The binder covers a largely hydrophobic helical patch on an anti-anti-sigma factor from Micrococcales, together with the neighbouring loops, which mix acidic and nonpolar side chains. It is a nanobody, numbered sequentially along its chain rather than by an antibody scheme. Nothing here has been made or assayed, so every structure and outcome is a prediction.

Target sequence: MPDANSSGQPSRSAGGGRAETGTVQTLLESAYTRLVLSGEVDVALSEELTEAVAEAEAAGLPVRVDVRHVQFMDSSGIALLARLASRTPGRLTLIRPPDVVRFLLEVTRIGDLVDIVEEEPADQGA

Starting binder: DVQLQASGGGSVQAGGSLRLSCVASQNIEDFLEMGWYRQVPGSQRERVALIIRSYIRYAGSVEGRFTISRDNAKNSIYLQMNNLKPEDSAVYYCRAFKDLDYWGQGTQVTVSS

Folding the sequences together gives this model.
């Protein structure tokens, strides 16, 4: 069967046509708050990002941010990560950052504030 | 308080060129991001080009035709727009980000067929 990513693709004009407006979803788990970011995480998402930080802060749990489906990120997304790192307990975990996110972490030095994982362990403890 | 002043818009025939300028009231090295956005009435504002430190990114629809640049000595960024198309017609806004978003008032670009 065709690859769902290829066939359902927001793929071609990502970033250019605004067809792929980003999303942020907050999931409260027993030990962590999980944020799932997708698409183009930029200034158009600012209100949702602000709400997500407030929700994570109120929960008071360590935060995991799944960024594997992020197609683009600007300073709005970096500011979300910085705010989470400073306002929630423990070190912030980023899951499977694509190249665009990794480059931004390097050039902004936010990478020093986060732990990057490519896979979550099957064991919930790590 | 940050002030951003965009200029350089105007009317041009398809295939033509324009250069936009945005002058900041503060040292632009203090901003995490500066960039250009555009908006057609009735639509959401869309990203055109941005600079974050050494990271430069373009919208796919303008890549290869537009070039963003920065002149720290003049506290300015520029958008060189070549091979303009009617679909590039919009109000172009300068954005700067530090701890808050700052927006210029915009400059109109109109591209005729």
């Amino acid at each position: 069967m065709p690859d769902a990513n290829s066939s359902g693709q927001p793929s071609r004009s990502a970033g250019g046509g605004r067809a792929e407006t980003g999303t942020v979803q907050t999931l409260l788990e027993s030990a962590y708050t999980r944020l799932v970011l997708s698409g183009e995480v930029d200034v158009a998402l600012s209100e949702e990002l602000t709400e997500a930080v407030a929700e994570a802060e109120a929960a008071g749990l360590p935060v995991r941010v799944d960024v594997r489906h992020v197609q683009f990120m600007d300073s709005s997304g970096i500011a979300l990560l910085a705010r989470l790192a400073s306002r929630t307990p423990g070190r912030l975990t980023l899951i499977r950052p694509p190249d665009v996110v990794r480059f931004l972490l390097e050039v902004t030095r936010i990478g020093d504030l986060v732990d990057i994982v490519e896979e979550e362990p099957a064991d919930q403890g790590a | 308080d940050v002030q951003l002043q965009a200029s350089g818009g105007g009317s041009v025939q398809a295939g033509g060129s324009l250069r936009l300028s945005c002058v900041a009231s503060q040292n632009i090295e203090d901003f995490l991001e500066m960039g250009w956005y555009r908006q057609v009435p009735g639509s959401q504002r869309e990203r055109v080009a941005l600079i974050i430190r050494s990271y430069i990114r373009y919208a796919g629809s303008v890549e290869g035709r537009f070039t963003i640049s920065r002149d720290n000595a003049k506290n300015s960024i520029y958008l060189q727009m070549n091979n303009l198309k009617p679909e590039d017609s919009a109000v172009y806004y300068c954005r700067a980000f530090k701890d808050l978003d700052y927006w210029g008032q915009g400059t109109q670009v109109t591209v005729s067929s």

In the starting model, the binder's CDR2 lies across the target's Phe72, Val100, Leu104 and Val107, while CDR1 and CDR3 meet around the target's Ser75. The framework covers the target's Val43, and its Arg47 forms salt bridges with the target's Glu40 and Asp42. Each round makes substitutions in the parent, the best design up to that point.

## Round 1: positions 50 and 95

Leu50Gly + Arg95Gln is predicted to bind far worse than the parent. In the parent, Leu50 of CDR2 rests against the target's Phe72, while Arg95 of CDR3 touches the target's Val43, pairs with Asp74 and hydrogen-bonds to Ser75 and Ser76. The variant cannot be placed reliably, and losing either the hydrophobic side chain or the charge could be responsible.

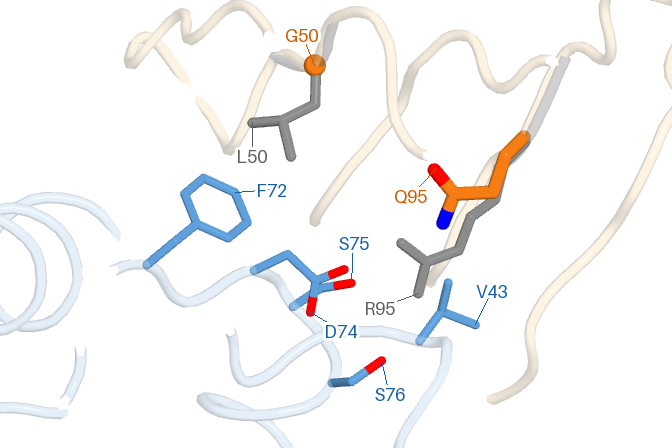
Leu50Gly + Arg95Gln laid onto the parent's pose near the target's Phe72 and Asp74, with old side chains gray, new ones orange and target residues blue. In every panel, a dashed line is a polar contact in that particular model; some don't hold up in repeat predictions, and the text doesn't count them.

## Round 2: positions 52, 57 and 59

With Ile52Thr + Arg57Trp + Ala59Leu, all in CDR2, predicted binding is reduced. Ile52 lies against the target's Asp74 and Leu104, whereas the smaller, polar threonine only grazes Ser75. Trp57 keeps arginine's contact with the target's Phe72, and position 59 makes no lasting contact either way. The binder moves, and its Arg53 leaves the target's Val107. Poorer filling at 52 is one possible cause.

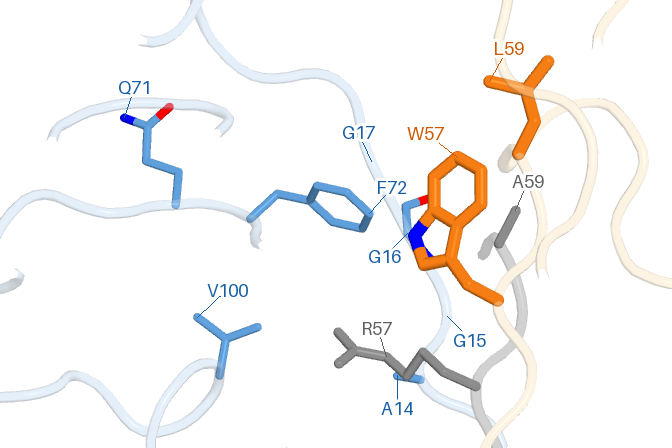
Arg57Trp and Ala59Leu, with target residues including Gln71, Phe72 and Val100.

## Round 3: position 95

There is reason to expect that Arg95Asn makes binding much weaker. No dependable docking emerges, and here one substitution is enough. Asparagine is short and neutral, so it probably can neither reach the target's Ser75 and Ser76 as arginine does nor offset the charge of Asp74.

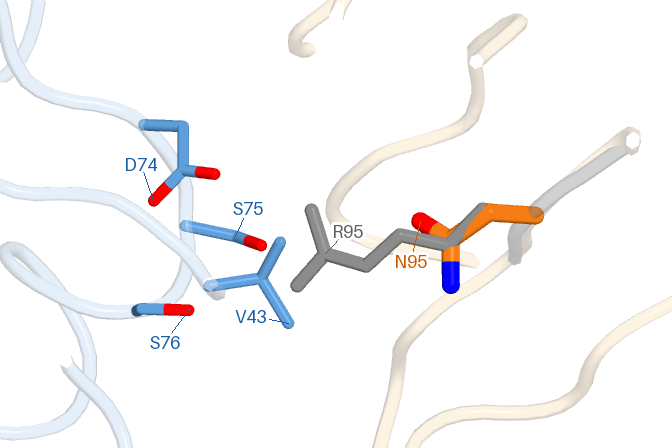
Arg95Asn laid onto the parent's pose beside the target's Val43, Asp74, Ser75 and Ser76.

## Round 4: positions 55 and 95

For Tyr55Trp + Arg95Tyr, the computed call is strongly unfavorable. The parent's Tyr55, in CDR2, covers the target's Val100 and Leu104. Tryptophan could suit that hydrophobic surface, but the variant's placement is too uncertain to tell, and removing the charge at 95 may explain the loss by itself.

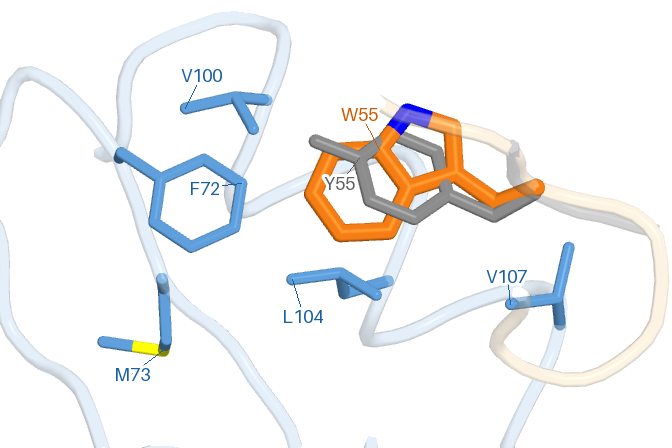
Tyr55Trp laid onto the parent's pose near the target's Val100, Leu104 and Val107.

## Round 5: positions 50 and 97

Leu50Asn + Phe97Tyr takes predicted binding down from the parent's. A polar amide replaces the leucine against the target's Phe72, and a hydroxyl is added to the CDR3 ring that sits on the target's Ser75 and Ala79. Either group could be costly to bury, though the model offers no trustworthy arrangement to check.

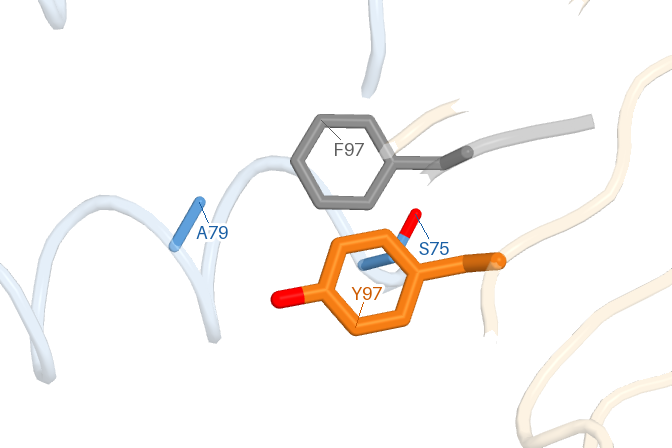
Phe97Tyr beside the target's Ser75 and Ala79.

## Round 6: positions 54, 57 and 97

The Ser54Asp + Arg57Ser + Phe97Val variant is expected to bind far worse. It puts a charge where CDR2 brushes the target's Val107, and shortens the side chains that meet Phe72 and Ser75. With no well-defined complex, the three effects cannot be separated.

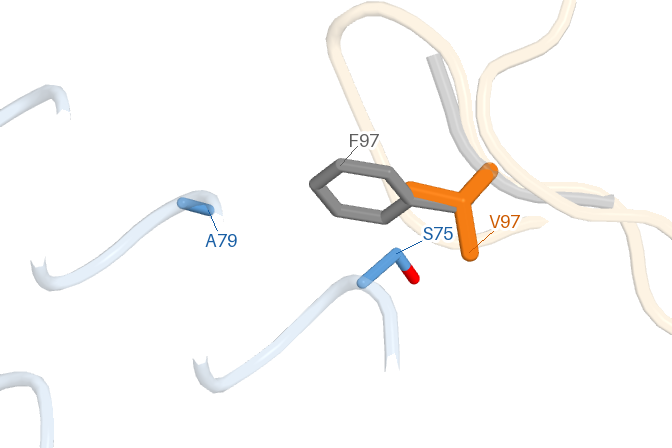
Phe97Val laid onto the parent's pose near the target's Ser75 and Ala79.

## Round 7: position 99

Asp99Phe likely leaves the modelled interface much poorer than the parent's. The binder's Asp99, in CDR3, only skims the target's Arg83, yet the variant finds no reliable position. The contacts do not explain so large a loss; the aspartate may help shape the loop.

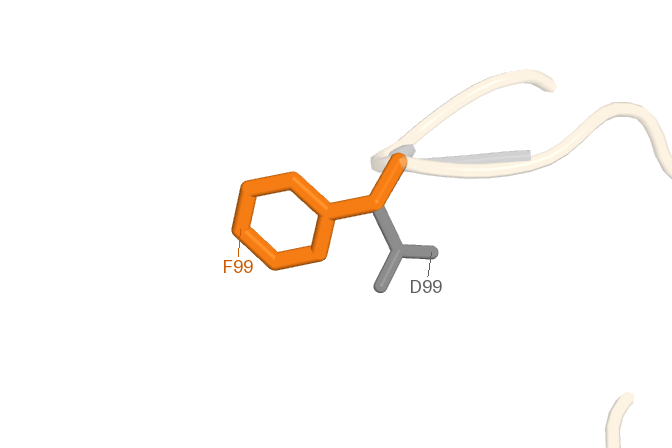
Asp99Phe laid onto the parent's pose, with no target residue close enough to draw.

## Round 8: position 50

With Leu50Phe, computed binding is much reduced. An aromatic ring might seem a natural partner for the target's Phe72, but the model no longer settles on a complex. The space that leucine fills may be too tight for a rigid ring.

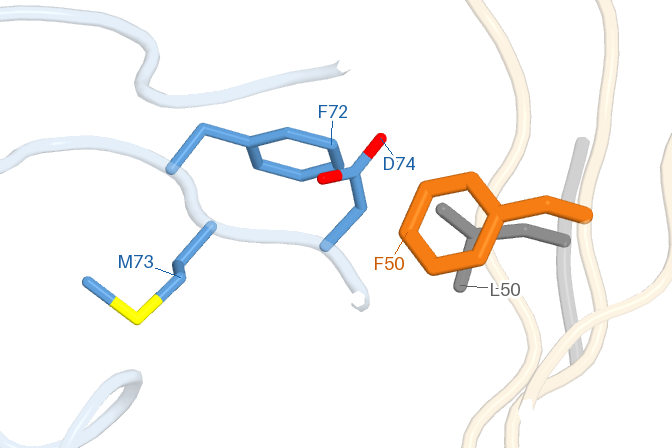
Leu50Phe beside the target's Phe72, Met73 and Asp74.

## Round 9: positions 33, 52 and 59

Glu33Gly + Ile52Val + Ala59Met is expected to weaken binding greatly. Glu33 of CDR1 sits uncomfortably near the target's Asp74, but it also hydrogen-bonds to the side chain and backbone of Ser75. Glycine gives up those bonds along with the repulsion, valine offers the target's Leu104 less surface, and position 59 has no contact to lose. The docking becomes uncertain, and no single cause stands out.

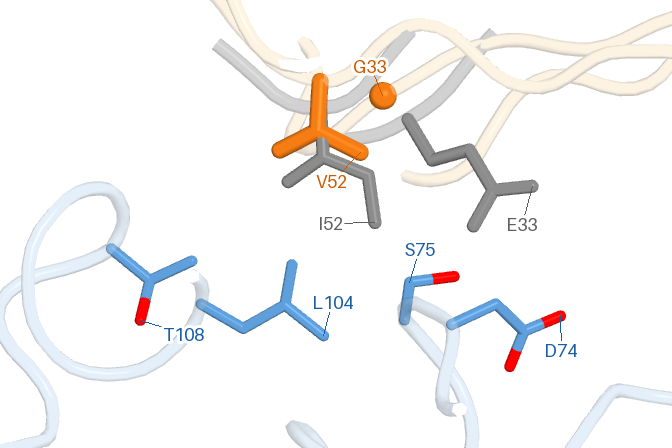
Glu33Gly and Ile52Val laid onto the parent's pose near the target's Asp74, Ser75 and Leu104.

## Round 10: positions 95 and 99

The modelled verdict on Arg95Phe + Asp99Ser is strongly unfavorable. Phenylalanine can supply neither arginine's salt bridge to the target's Asp74 nor its hydrogen bonds, and serine removes a charge from the edge of the interface. No credible complex results, and both positions have already proved sensitive alone.

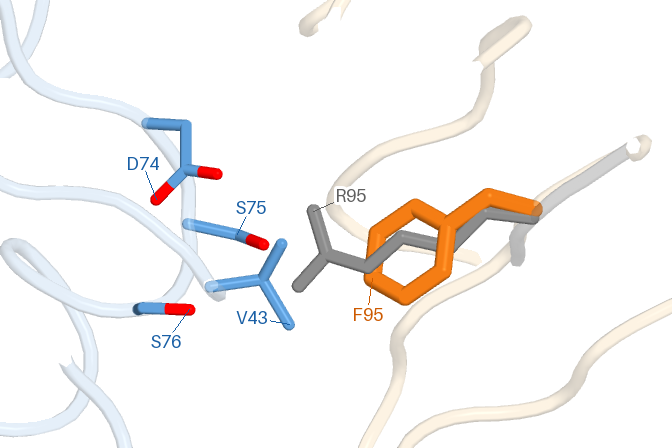
Arg95Phe laid onto the parent's pose beside the target's Val43, Asp74, Ser75 and Ser76.

## Round 11: position 53

Arg53Lys moves predicted binding up from the parent's. Arginine in this CDR2 position lies against the target's Val107 and hydrogen-bonds to its backbone; lysine keeps only the nonpolar contact. The contacts do not explain the gain, though they suggest that this hydrogen bond is dispensable. The variant becomes the parent.

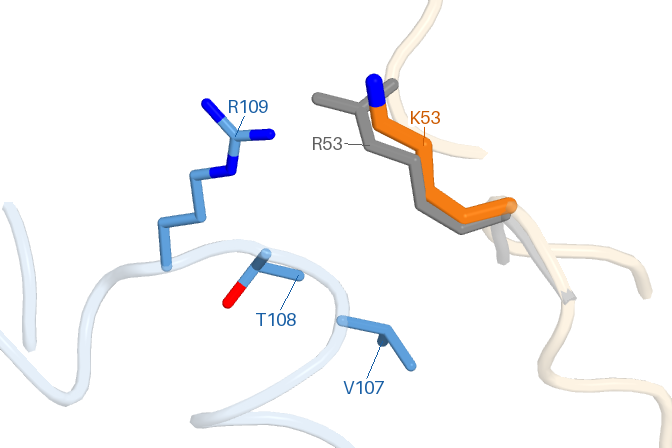
Arg53Lys beside the target's Val107, Thr108 and Arg109.

## Round 12: positions 55 and 95

The Tyr55Arg + Arg95Leu variant is predicted to bind far worse than the new parent. It removes the ring covering the target's Val100, Phe103 and Leu104, and leaves a hydrocarbon where arginine paired with Asp74. As with the earlier neutral residues at 95, the binder cannot be positioned with any assurance.

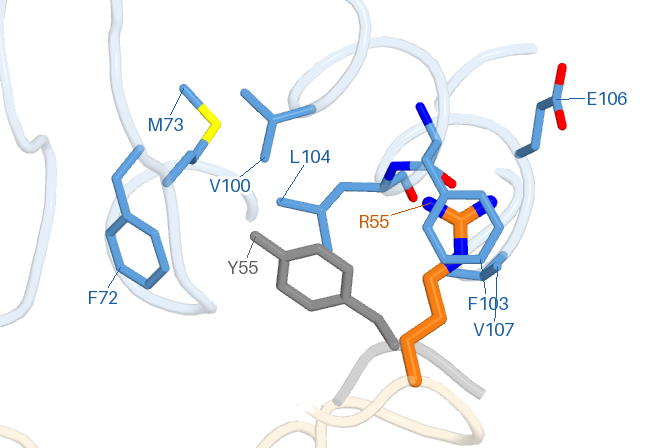
Tyr55Arg laid onto the parent's pose near the target's Val100, Phe103 and Leu104.

## Round 13: position 55

Tyr55Arg alone gives a poorer computed interface than the parent's. Arginine keeps the contact with the target's Phe103 and forms a salt bridge with the target's Asp99, but abandons Val100 and Leu104. The binder shifts, and its Ile52 also slips off Leu104. In this setting, the new ion pair apparently does not repay the lost hydrophobic cover.

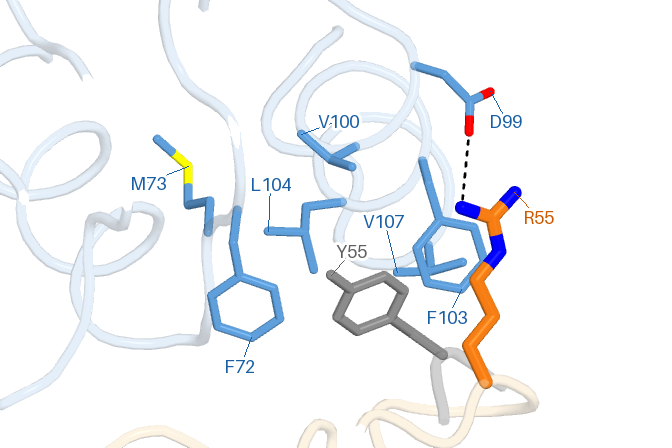
Tyr55Arg with the target's Asp99, Val100, Phe103 and Leu104.

## Round 14: positions 50 and 52

With Leu50Met + Ile52Arg, modelled binding is much reduced. Ile52 lies against the target's Asp74, Ser75 and Leu104. Arginine might pair with the aspartate, but would also bring charge up to the leucine, while methionine changes the fit against Phe72. The complex is too poorly defined to apportion the loss.

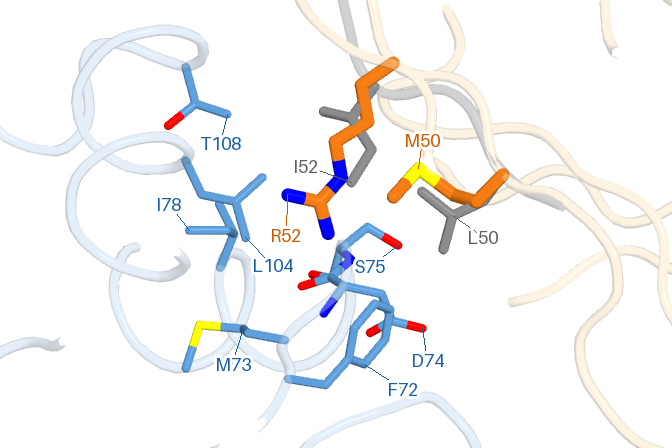
Leu50Met + Ile52Arg laid onto the parent's pose near the target's Phe72, Asp74 and Leu104.

## Round 15: position 54

There is reason to expect that Ser54Gly makes binding much weaker. Serine only brushes the target's Phe103 and Val107, and glycine makes no persistent contact. Yet the binder moves: Ile52 loses the target's Asp74, Tyr55 loses Leu104 and Arg95 loses Val43. Glycine may loosen the CDR2 turn that positions its neighbours.

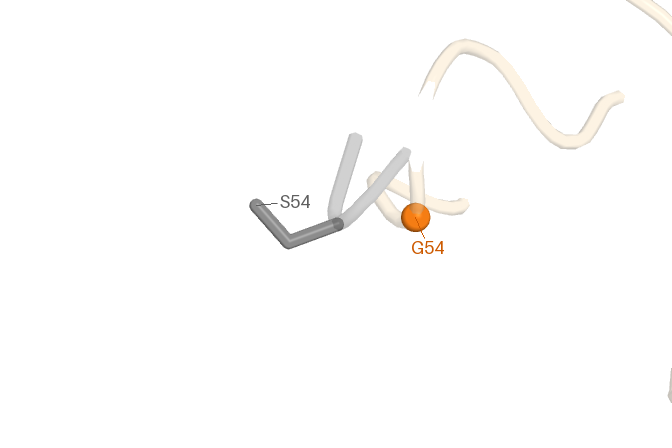
Ser54Gly, with the parent laid onto the new pose and no target residue close enough to draw.

## Round 16: positions 57 and 100

For Arg57Asn + Leu100Gly, the computed call is favorable. Asn57 still touches the target's Phe72, and the binder's position 100, in CDR3, has no regular contact before or after. Elsewhere, the binder's Tyr55 reaches Phe72 and its Tyr37 hydrogen-bonds to the target's Asp74. The smaller side chains may allow closer seating, although neither can be credited alone. Both are carried forward.

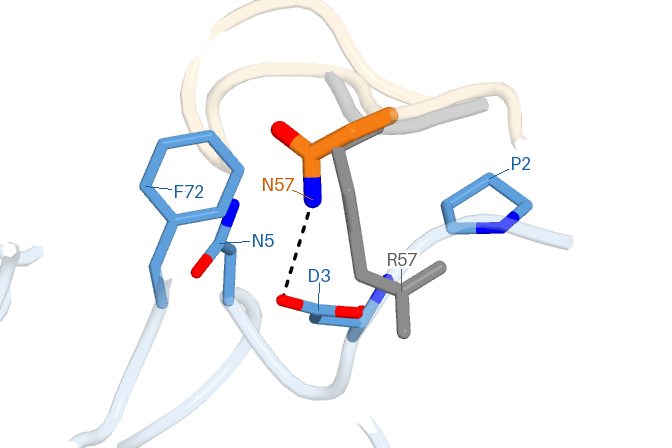
Arg57Asn near the target's Phe72 and N-terminal Pro2, Asp3 and Asn5, with the parent laid onto the new pose.

## Round 17: positions 53, 57 and 95

Lys53Arg + Asn57Ile + Arg95Ser sends predicted binding far below the parent's. The binder docks differently: residue 53 moves from the target's Val107 to Leu113, residue 57 moves from Phe72 to Ser76 and Leu80, and Ser95 holds no contact. Losing the charge at 95 is the likeliest cause, given round 3.

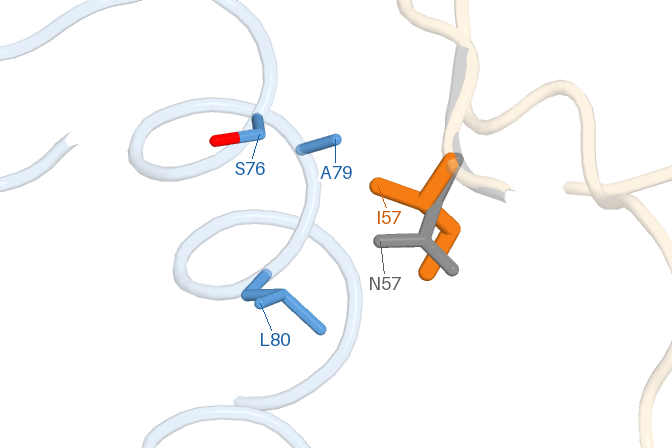
Asn57Ile near the target's Ser76, Ala79 and Leu80, with the parent laid onto the new pose.

## Round 18: positions 52, 55 and 95

The Ile52Trp + Tyr55Arg + Arg95Lys variant is predicted to bind better than the parent. Trp52 keeps isoleucine's contacts with the target's Asp74, Ser75 and Leu104, adds Phe72, Ile78 and Thr108, and hydrogen-bonds to the backbone of Met73. Arg55 again pairs with the target's Asp99 and touches Phe103. Lys95 retains the positive charge but, of arginine's contacts, only the bond to Ser75. As the binder shifts, its framework Gln44 reaches the target's Ala44.

Tyr55Arg was unfavorable alone, so the indole may be supplying hydrophobic cover that makes up for the tyrosine, but no variant isolates it. All three substitutions pass into the parent.

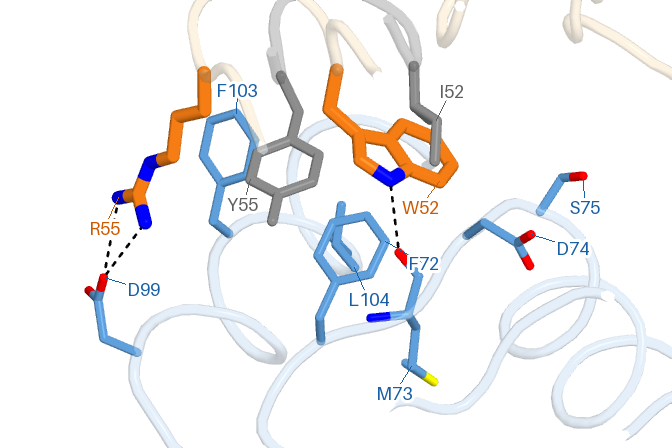
Ile52Trp and Tyr55Arg with target residues including Phe72, Met73, Asp99, Phe103 and Leu104.

## Round 19: position 97

Phe97Val likely makes the modelled interface much poorer than the parent's. Valine still touches the target's Ser75, but the binder moves, and the hydrogen bonds from Trp52 to the target's Met73 and from Gln44 to its Ala44 disappear. The larger ring seems to prop the binder in position.

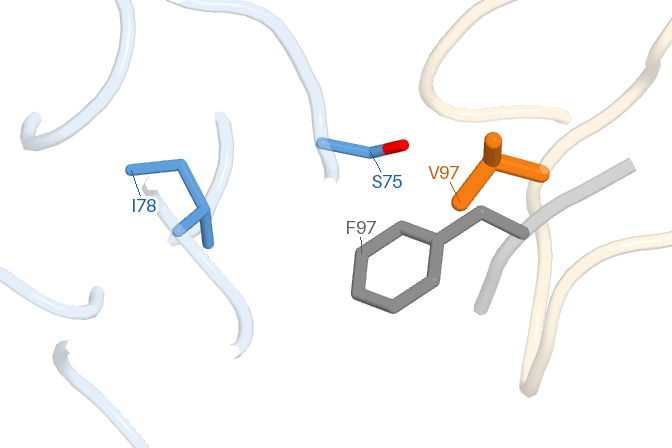
Phe97Val beside the target's Ser75 and Ile78.

## What the predictions favor

The best design is the one from round 18, carrying Ile52Trp + Arg53Lys + Tyr55Arg + Arg57Asn + Arg95Lys + Leu100Gly. It is predicted to bind far better than the starting binder, and its interface is modelled with confidence.

Final binder: DVQLQASGGGSVQAGGSLRLSCVASQNIEDFLEMGWYRQVPGSQRERVALIWKSRINYAGSVEGRFTISRDNAKNSIYLQMNNLKPEDSAVYYCKAFKDGDYWGQGTQVTVSS

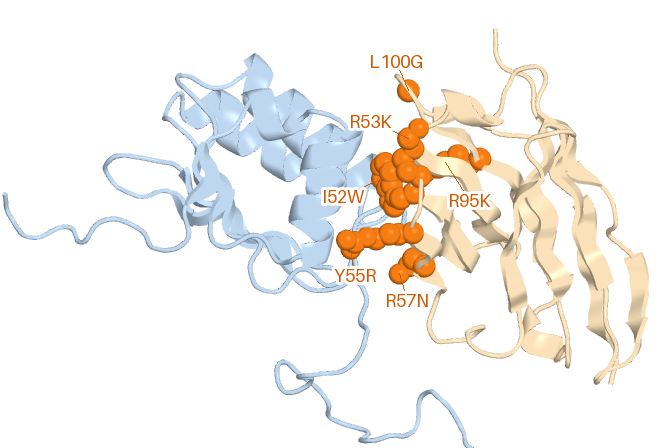
The final complex, with the target pale blue, the binder pale orange and side chains that differ from the start as orange spheres.

The predictions favor a large aromatic at binder position 52, spanning the target's surface from Phe72 to Leu104, with leucine at 50 against Phe72 and phenylalanine at 97 over Ser75. Position 95, near the target's Asp74 and Ser75, appears to need a long, positive side chain. Lysine suits 53 beside the target's Val107, and asparagine is accommodated at 57. Arginine at 55 reaches the target's Asp99, but features in a gain only alongside Trp52 and Lys95. The framework's Tyr37 and Arg47 also engage the target's acidic loops, though neither was varied.

The changes to avoid are a neutral residue at 95, a ring at 50, a smaller side chain at 97, and glycine at 54 or phenylalanine at 99. Those last two binder positions hardly contact the target, yet changing them carries a large predicted cost.